User: What is the target, and where does the binder sit?

Model: It is a PPPDE domain-containing protein, possibly just one domain of it, from an unclassified Pseudogymnoascus. The site spans a helix, neighboring strands and loops, with hydrophobic and charged side chains. Structures and outcomes here are all computed, with no laboratory measurement behind them.

User: This is the target sequence: MPRLYIAMYEAGTGNYEHWALCLDDGGGVPTIFEVSGEHGTFEKSAVQDEPRNRLRHKRNIAVGEVNERDIPELLKVIDDAKVDNDTTEWNCQDYVIEILERFTRSASLTRTTRSTNGA

The 63-residue minibinder starts as: MSASLLFIIRLYIRIIEENGGKYKEYYIEKAKMRIEKFGEENGISKEEVKEIMKDFLEKIENQ

Predicted starting complex, target first:
Amino acid sequence: MPRLYIAMYEAGTGNYEHWALCLDDGGGVPTIFEVSGEHGTFEKSAVQDEPRNRLRHKRNIAVGEVNERDIPELLKVIDDAKVDNDTTEWNCQDYVIEILERFTRSASLTRTTRSTNGA
Amino acid sequence: MSASLLFIIRLYIRIIEENGGKYKEYYIEKAKMRIEKFGEENGISKEEVKEIMKDFLEKIENQ
């Protein structure tokens, strides 16, 4: 069953971690959905890569399992997600949270997988 | 309470716990902003929003 999790990365300086939403659909390499940049210049991306191999990886936080029938809706929610370069406090974490909030209004995550260092 | 909002609240609670309290005040404020925004967007009474807020803060305190 496809898994959603948040990969967290330690910033060099700052008061919070960088977050990326990761989808592992069993196809070998996860897809990483995130925004990168600084306030006012955030850009969203979707790339296939192993989040644990990226610099400053801290941990993964399990979000849940996604029924395969709901993957098209998840991808639509991600594709429709807005980047807010106008709100001072908006950042990469809000991007992830807004996707999850929108998705879980229209679909259920079937269960939460416990966090592990390798997940 | 909305299943979506409950999911987000539980996610913040777990993140605060798993980070060993690192950035706890930052995540608390972010969660509070989400609860308030959710209430505004969905027409939830201010009384119900306060109740949700209280429950969230109690769970954080009891970690």

Taking that as the current lead, what does mutating the binder with Ser4→Asp + Ile15→Leu + Asn42→Ser do?

Model: Predicted affinity falls sharply. In the first helix, Asp4 trades hydrogen bonds to target Glu101 and Thr104 for a salt bridge with Arg105. Leu15 keeps isoleucine's partners, target Met8, Trp19 and Ile61, but binder Phe7 loses hydrophobic packing, which may contribute.

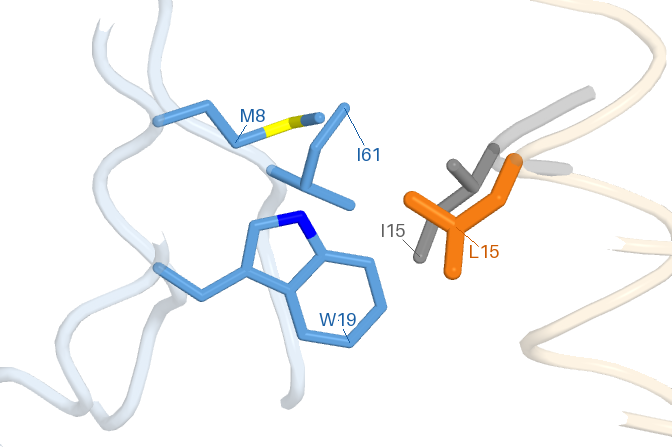
Ile15→Leu beside target Met8, Trp19 and Ile61, with the old side chain gray, the new orange and target residues blue. Throughout, dashed lines are the polar contacts of just the one model drawn; the discussion ignores those that don't recur across predictions.

User: What about Ile8→Tyr + Lys22→Arg + Tyr26→His + Phe38→Leu?

Model: This is expected to be a weaker binder. Tyr8 loses isoleucine's contact with target Leu100, perhaps fitting less snugly. Arg22 keeps the salt bridge to target Glu10, while His26 switches its hydrogen bond from target Asn91 to Gln93.

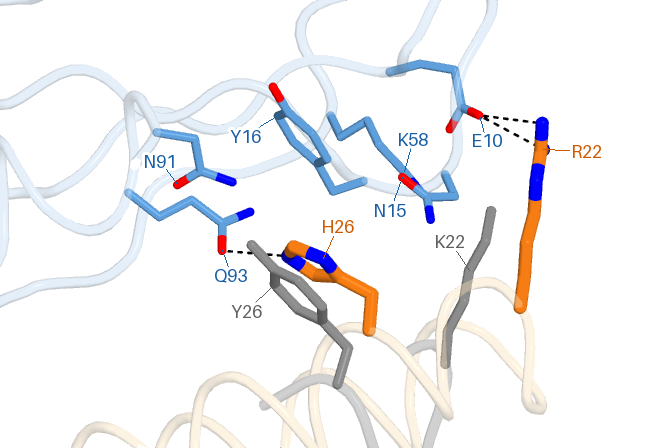
Tyr26→His and Lys22→Arg near target Glu10, Asn91 and Gln93.

User: And Tyr23→Pro + Lys30→Arg + Asn42→His?

Model: The step is computed to be very unfavorable. Tyr23, in the loop between the binder's first two helices, hydrogen-bonds to target Glu10 and lies against Asn15, Tyr16 and Glu17. Proline keeps none of this, and the binder shifts.

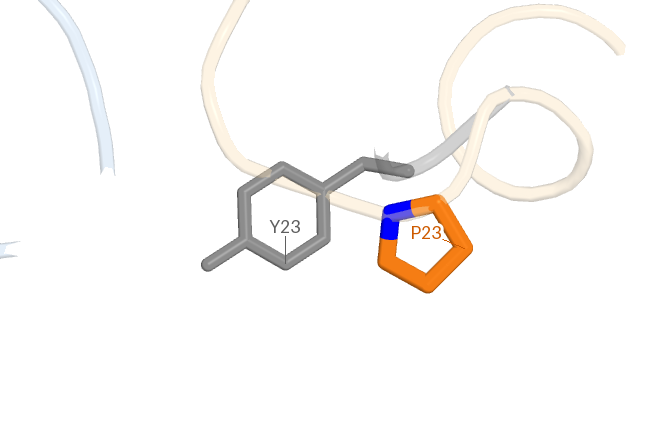
Tyr23→Pro, with the old binder overlaid on the new pose.

User: How does Leu11→Tyr + Glu18→Ala + Tyr27→Met fare?

Model: It is predicted to diminish binding greatly, leaving no reliable pose. Methionine cannot replace Tyr27's hydrogen bonds to target Glu17, Trp19 and Gln93, and Tyr11 might crowd the hydrophobic surface that leucine only grazes.

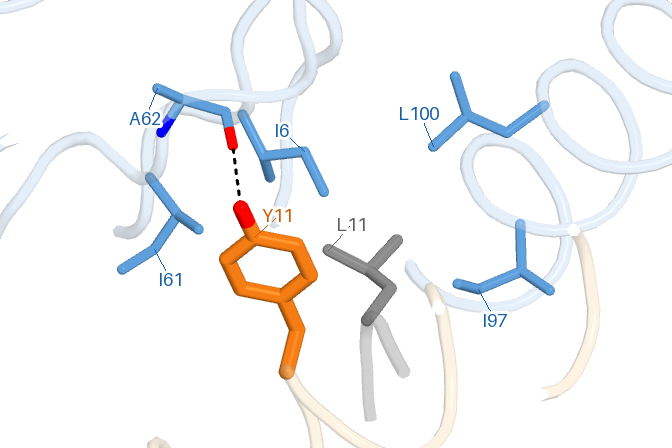
Leu11→Tyr near target Ile6, Ile61, Ile97 and Leu100.

User: What happens with Tyr12→Glu + Ile15→Tyr + Tyr23→His?

Model: Predicted affinity falls steeply, and the binder's placement is uncertain. Possibly charged Glu12 suits target Ile97 poorly, or Tyr15 is too bulky for isoleucine's spot against target Trp19.

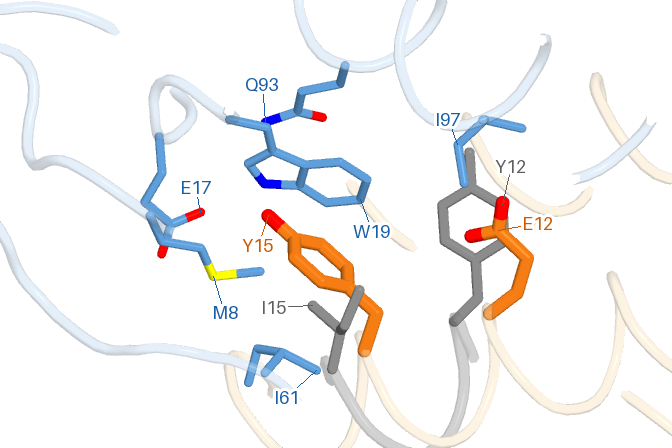
Ile15→Tyr and Tyr12→Glu overlaid on the earlier pose, near target Trp19, Ile61 and Ile97.

User: And Ser4→Gly + Glu18→Arg + Tyr23→Phe?

Model: The combination is computed to be unfavorable. Gly4 loses serine's hydrogen bonds. Phe23 retains the packing but has no hydroxyl to offer target Glu10. Either loss could matter.

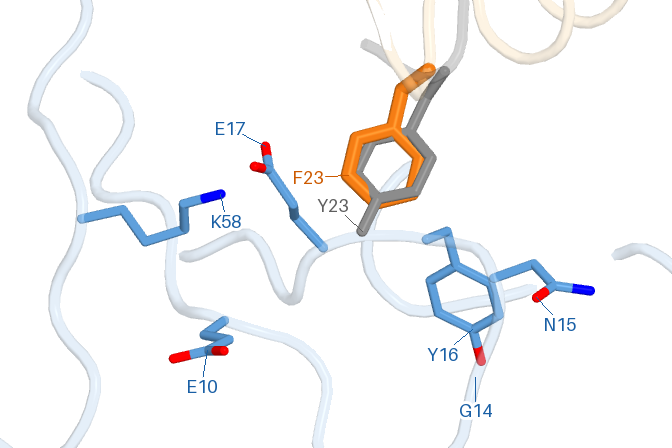
Tyr23→Phe beside target Glu10, Asn15, Tyr16 and Glu17.

User: What does Tyr27→Phe + Arg34→Ile + Asn42→Tyr do in the second helix?

Model: Predicted affinity holds about level. Phe27 loses its hydrogen bonds but still packs against target Trp19, and Ile34 gives up salt bridges to target Asp94, Glu98 and Glu101. The binder shifts, and new contacts may compensate.

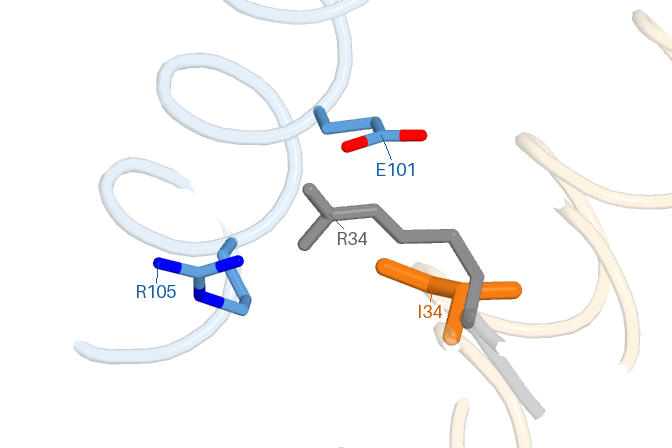
Arg34→Ile near target Glu101 and Arg105, with the old binder overlaid on the new pose.

User: How about Lys22→Tyr + Arg34→Leu + Lys37→Gln?

Model: The variant is expected to be a much weaker binder. None of the new residues holds a steady contact. Removing three positive charges near an acidic surface may explain it, though the previous step tolerates losing Arg34.

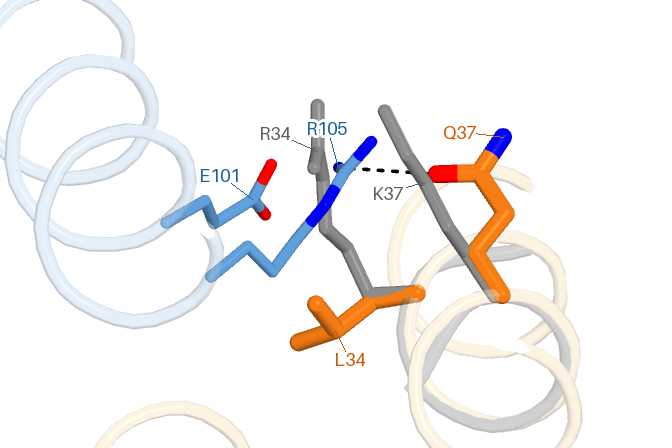
Arg34→Leu and Lys37→Gln near target Glu101 and Arg105, with the old binder overlaid on the new pose.

User: And Leu11→Ile + Lys37→Arg + Asn42→Ser?

Model: This is computed to be roughly neutral. Ile11, like leucine, only brushes the target, and Arg37's new salt bridge to target Glu98 brings no evident net gain.

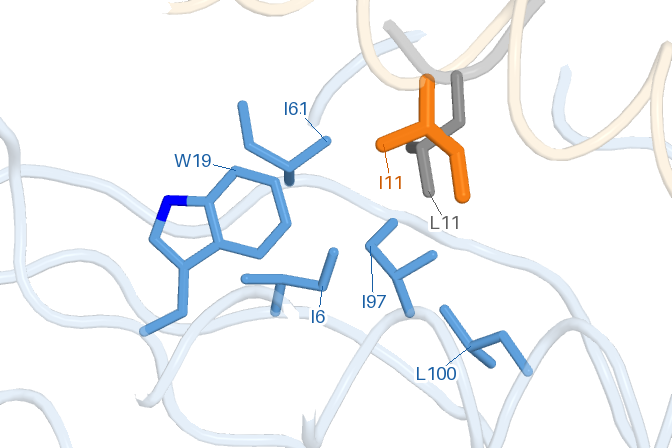
Leu11→Ile near target Ile6 and Leu100.

User: What comes of Ser4→Lys + Phe7→Leu + Arg34→His?

Model: Predicted binding hardly changes. Leu7 keeps target Val63 and Leu109 but loses Leu100 and Thr104. His34 replaces salt bridges with hydrogen bonds to target Asp94 and Glu101, perhaps an adequate substitute.

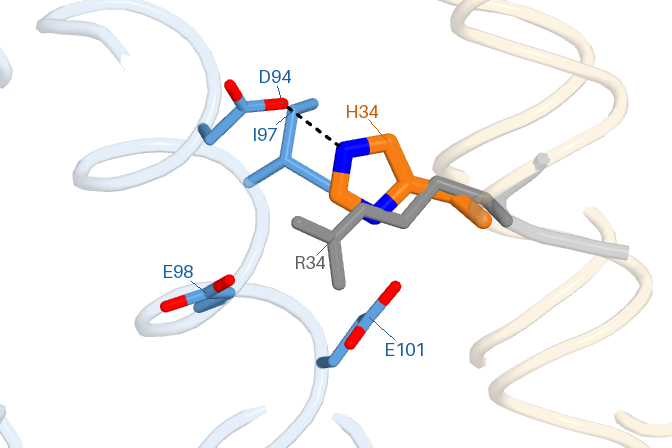
Arg34→His beside target Asp94, Ile97 and Glu101.

User: What about Ile8→Arg + Tyr23→Arg + Lys37→Arg?

Model: Predicted affinity falls a long way, although each arginine forms a salt bridge. Arg8 loses target Leu100, and Arg23 sits near target Lys58's like charge. Lost packing and repulsion may outweigh the gains. The starting design remains the current lead.

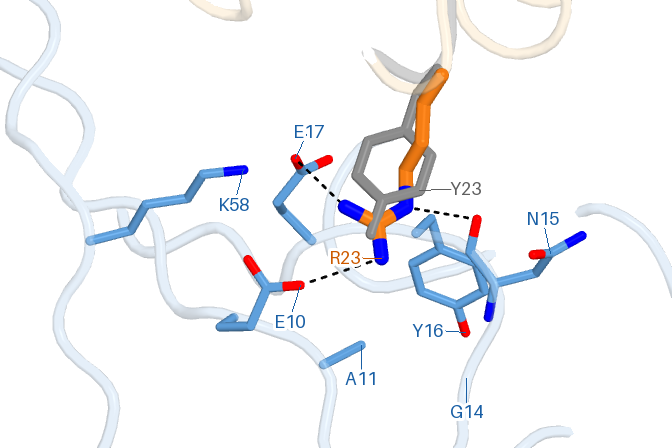
Tyr23→Arg near target Glu10, Glu17 and Lys58.

User: And Arg14→Lys + Glu18→Gln + Tyr26→Gln + Asn42→Phe?

Model: This is predicted to boost binding, and becomes the current lead. Lys14 keeps its hydrogen bond to target Ala62's backbone and adds packing against Ile61. Gln18's backbone bonds to target Arg59, Gln26 bonds to target Asn15's backbone, and Phe42 rests against target Arg105. No mutation can be credited alone.

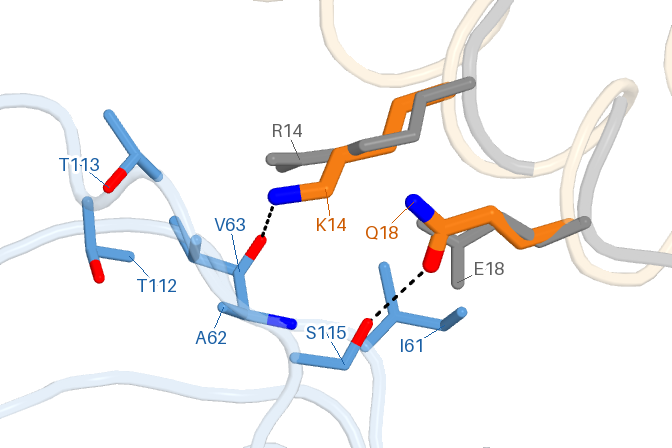
Arg14→Lys and Glu18→Gln beside target Ile61 and Ala62.

User: From there, what does Gln18→Glu + Tyr23→Asp + Met33→Lys + Gly39→Ser do?

Model: It is computed to be strongly unfavorable. Asp23 pairs with target Lys58, but loses tyrosine's packing against Tyr16 and puts negative charge beside Glu17, a plausible cost. Glu18 keeps glutamine's contacts.

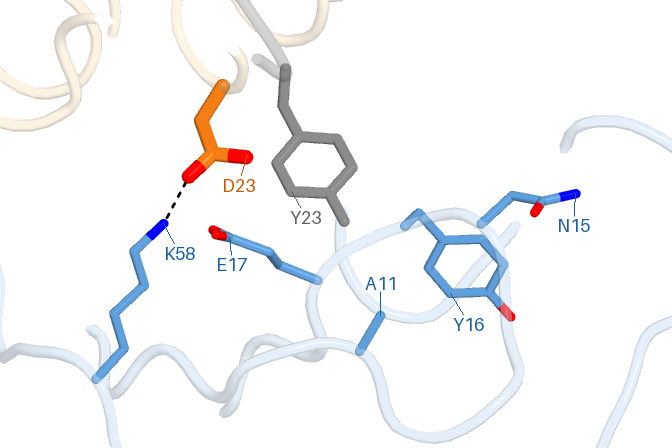
Tyr23→Asp near target Tyr16, Glu17 and Lys58.

User: How does Lys22→Glu + Lys30→Arg + Met33→Arg fare?

Model: Predicted affinity rises, making this the current lead. Lys22 has no steady partner in the previous lead, whereas Glu22 bridges to target Lys58 and Arg59, despite nearby Glu17. Arg30 keeps lysine's contacts with target Glu89 and Asp94, and its broader guanidinium group adds hydrogen bonds to Asn91 and Gln93. Arg33 packs against target Glu89.

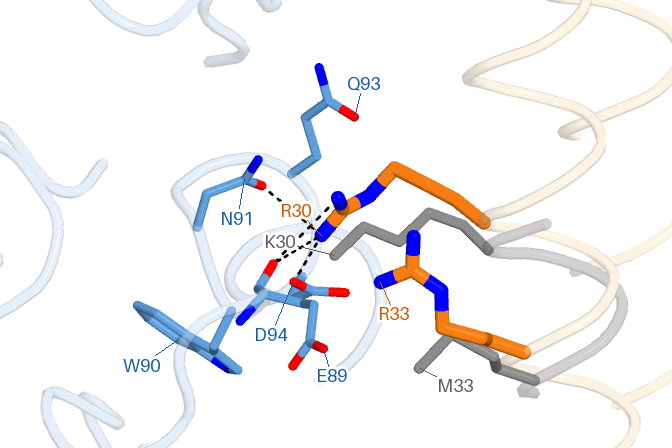
Lys30→Arg and Met33→Arg beside target Glu89, Asn91, Gln93 and Asp94.

User: And Asn19→Arg + Arg33→Lys + Arg34→Ile?

Model: These are predicted to diminish binding. The binder docks differently, with Arg19 abandoning asparagine's hydrogen bonds to target Glu17 and Arg59 for the partners of binder Arg30. Lys33 loses contact, and Ile34 touches only target Glu101.

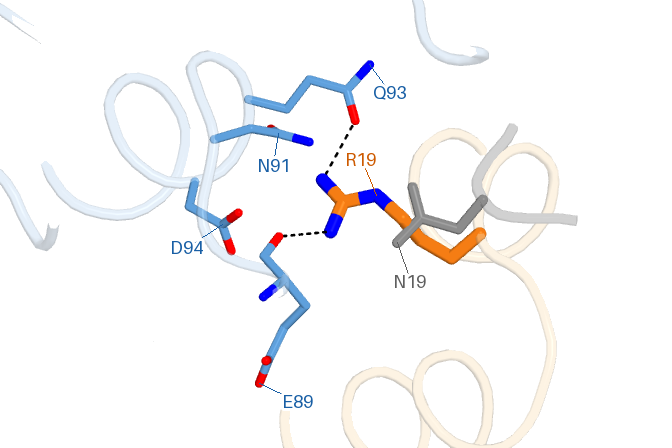
Asn19→Arg near target Glu89, Asn91, Gln93 and Asp94, with the old binder overlaid on the new pose.

User: What about Ser2→Pro + Arg34→Phe + Phe42→His?

Model: This is expected to be a stronger binder, and takes over as the current lead. Phe34 trades salt bridges for packing against target Ile97 and Glu101, while binder Lys37 picks up target Glu98. Pro2 has no steady contact, and His42 only skims target Arg105.

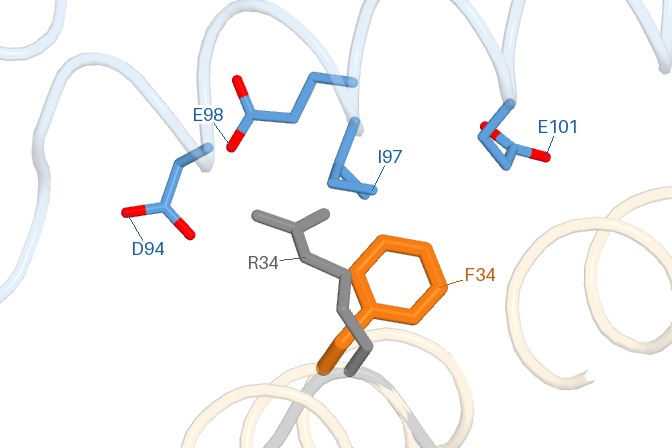
Arg34→Phe beside target Ile97, Glu98 and Glu101.

User: What happens with Lys14→Ser + Gln18→Met + Asn19→Trp?

Model: Predicted affinity falls markedly, and the binder adopts another pose. Short Ser14 loses target Ile61 and Ala62, Met18 moves from target Ile61 to Met8, and the new tryptophan forfeits asparagine's hydrogen bonds. Those strand contacts may hold the binder in register.

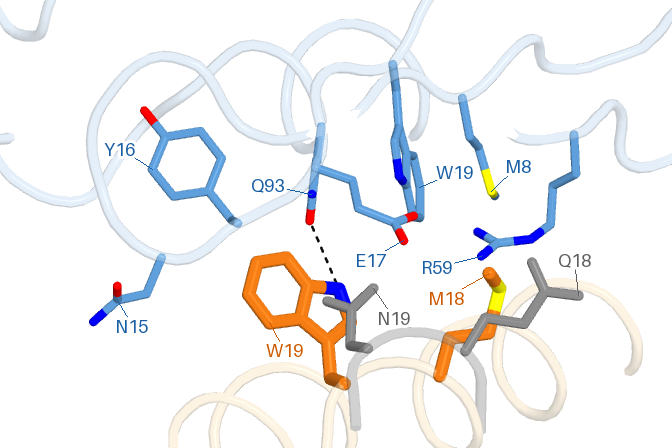
Asn19→Trp and Gln18→Met near target Met8, Tyr16 and Gln93, with the old binder overlaid on the new pose.

User: And Ser4→Asn + Glu22→Asp + Phe34→Arg?

Model: Predicted affinity stays about the same, so the current lead stands. Asn4 still hydrogen-bonds to target Glu101, and the shorter Asp22 keeps target Lys58 but not Arg59. Arg34 regains its salt bridges, suggesting either side chain can serve there.

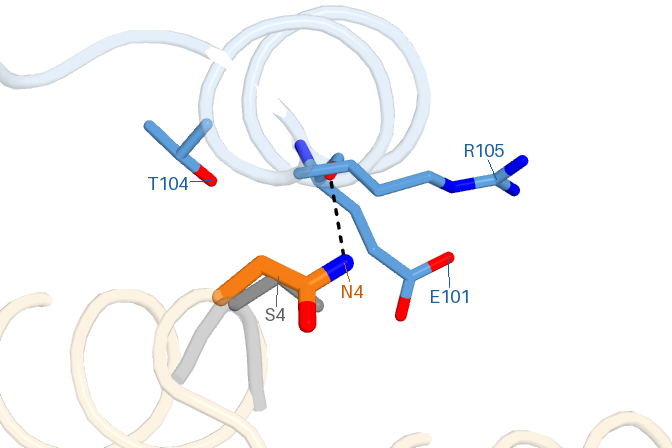
Ser4→Asn beside target Glu101, Thr104 and Arg105.

User: How about Lys14→His + Arg30→Trp + Arg33→His + Phe38→Asp?

Model: The step is computed to be highly unfavorable, with no dependable pose. Tryptophan cannot reproduce Arg30's polar network, and Asp38 would put negative charge where phenylalanine meets target Glu101, though the cause remains uncertain.

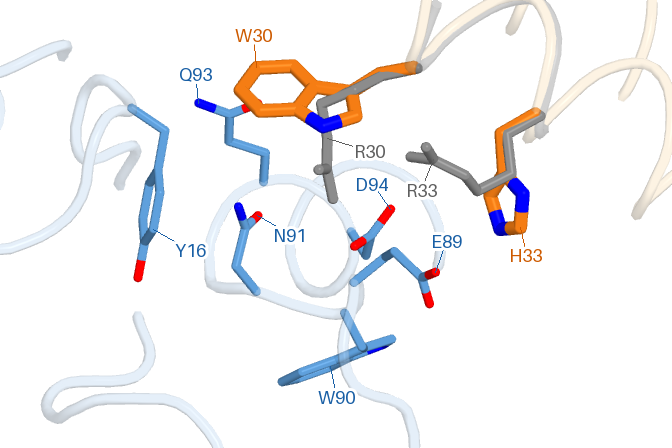
Arg30→Trp and Arg33→His overlaid on the earlier pose, near target Glu89, Asn91 and Asp94.

User: Which design comes out best?

Model: The one completed by Ser2→Pro + Arg34→Phe + Phe42→His, which also carries Arg14→Lys + Glu18→Gln + Tyr26→Gln and Lys22→Glu + Lys30→Arg + Met33→Arg. It is expected to be a much stronger binder than the start, with a confidently modeled interface.

Its sequence is: MPASLLFIIRLYIKIIEQNGGEYKEQYIERAKRFIEKFGEEHGISKEEVKEIMKDFLEKIENQ

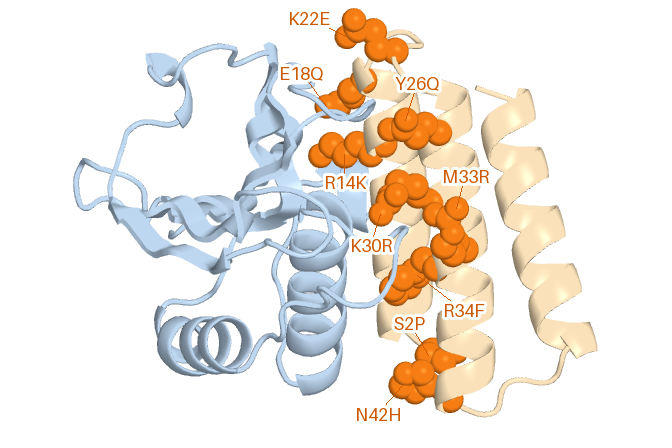
The final complex, target pale blue and binder pale orange, with side chains that differ from the start as orange spheres.

User: So what does this target want from a binder?

Model: The predictions favor hydrophobic residues at binder positions 7, 8, 12 and 15, covering target Met8, Trp19, Ile61, Val63, Ile97 and Leu100. Around these, they favor Lys14 at target Ala62, Asn19 at target Glu17 and Arg59, an acid at 22 facing target Lys58, an aromatic ring at 27 against target Trp19, and Arg30 near target Asp94. Position 34 accepts aromatic packing or salt bridges.

They disfavor replacing binder Tyr23 or Asn19, bulkier residues at 8, 11 or 15, and salt bridges gained at the expense of packing. Since the mutations come in groups, each single-position preference is an inference.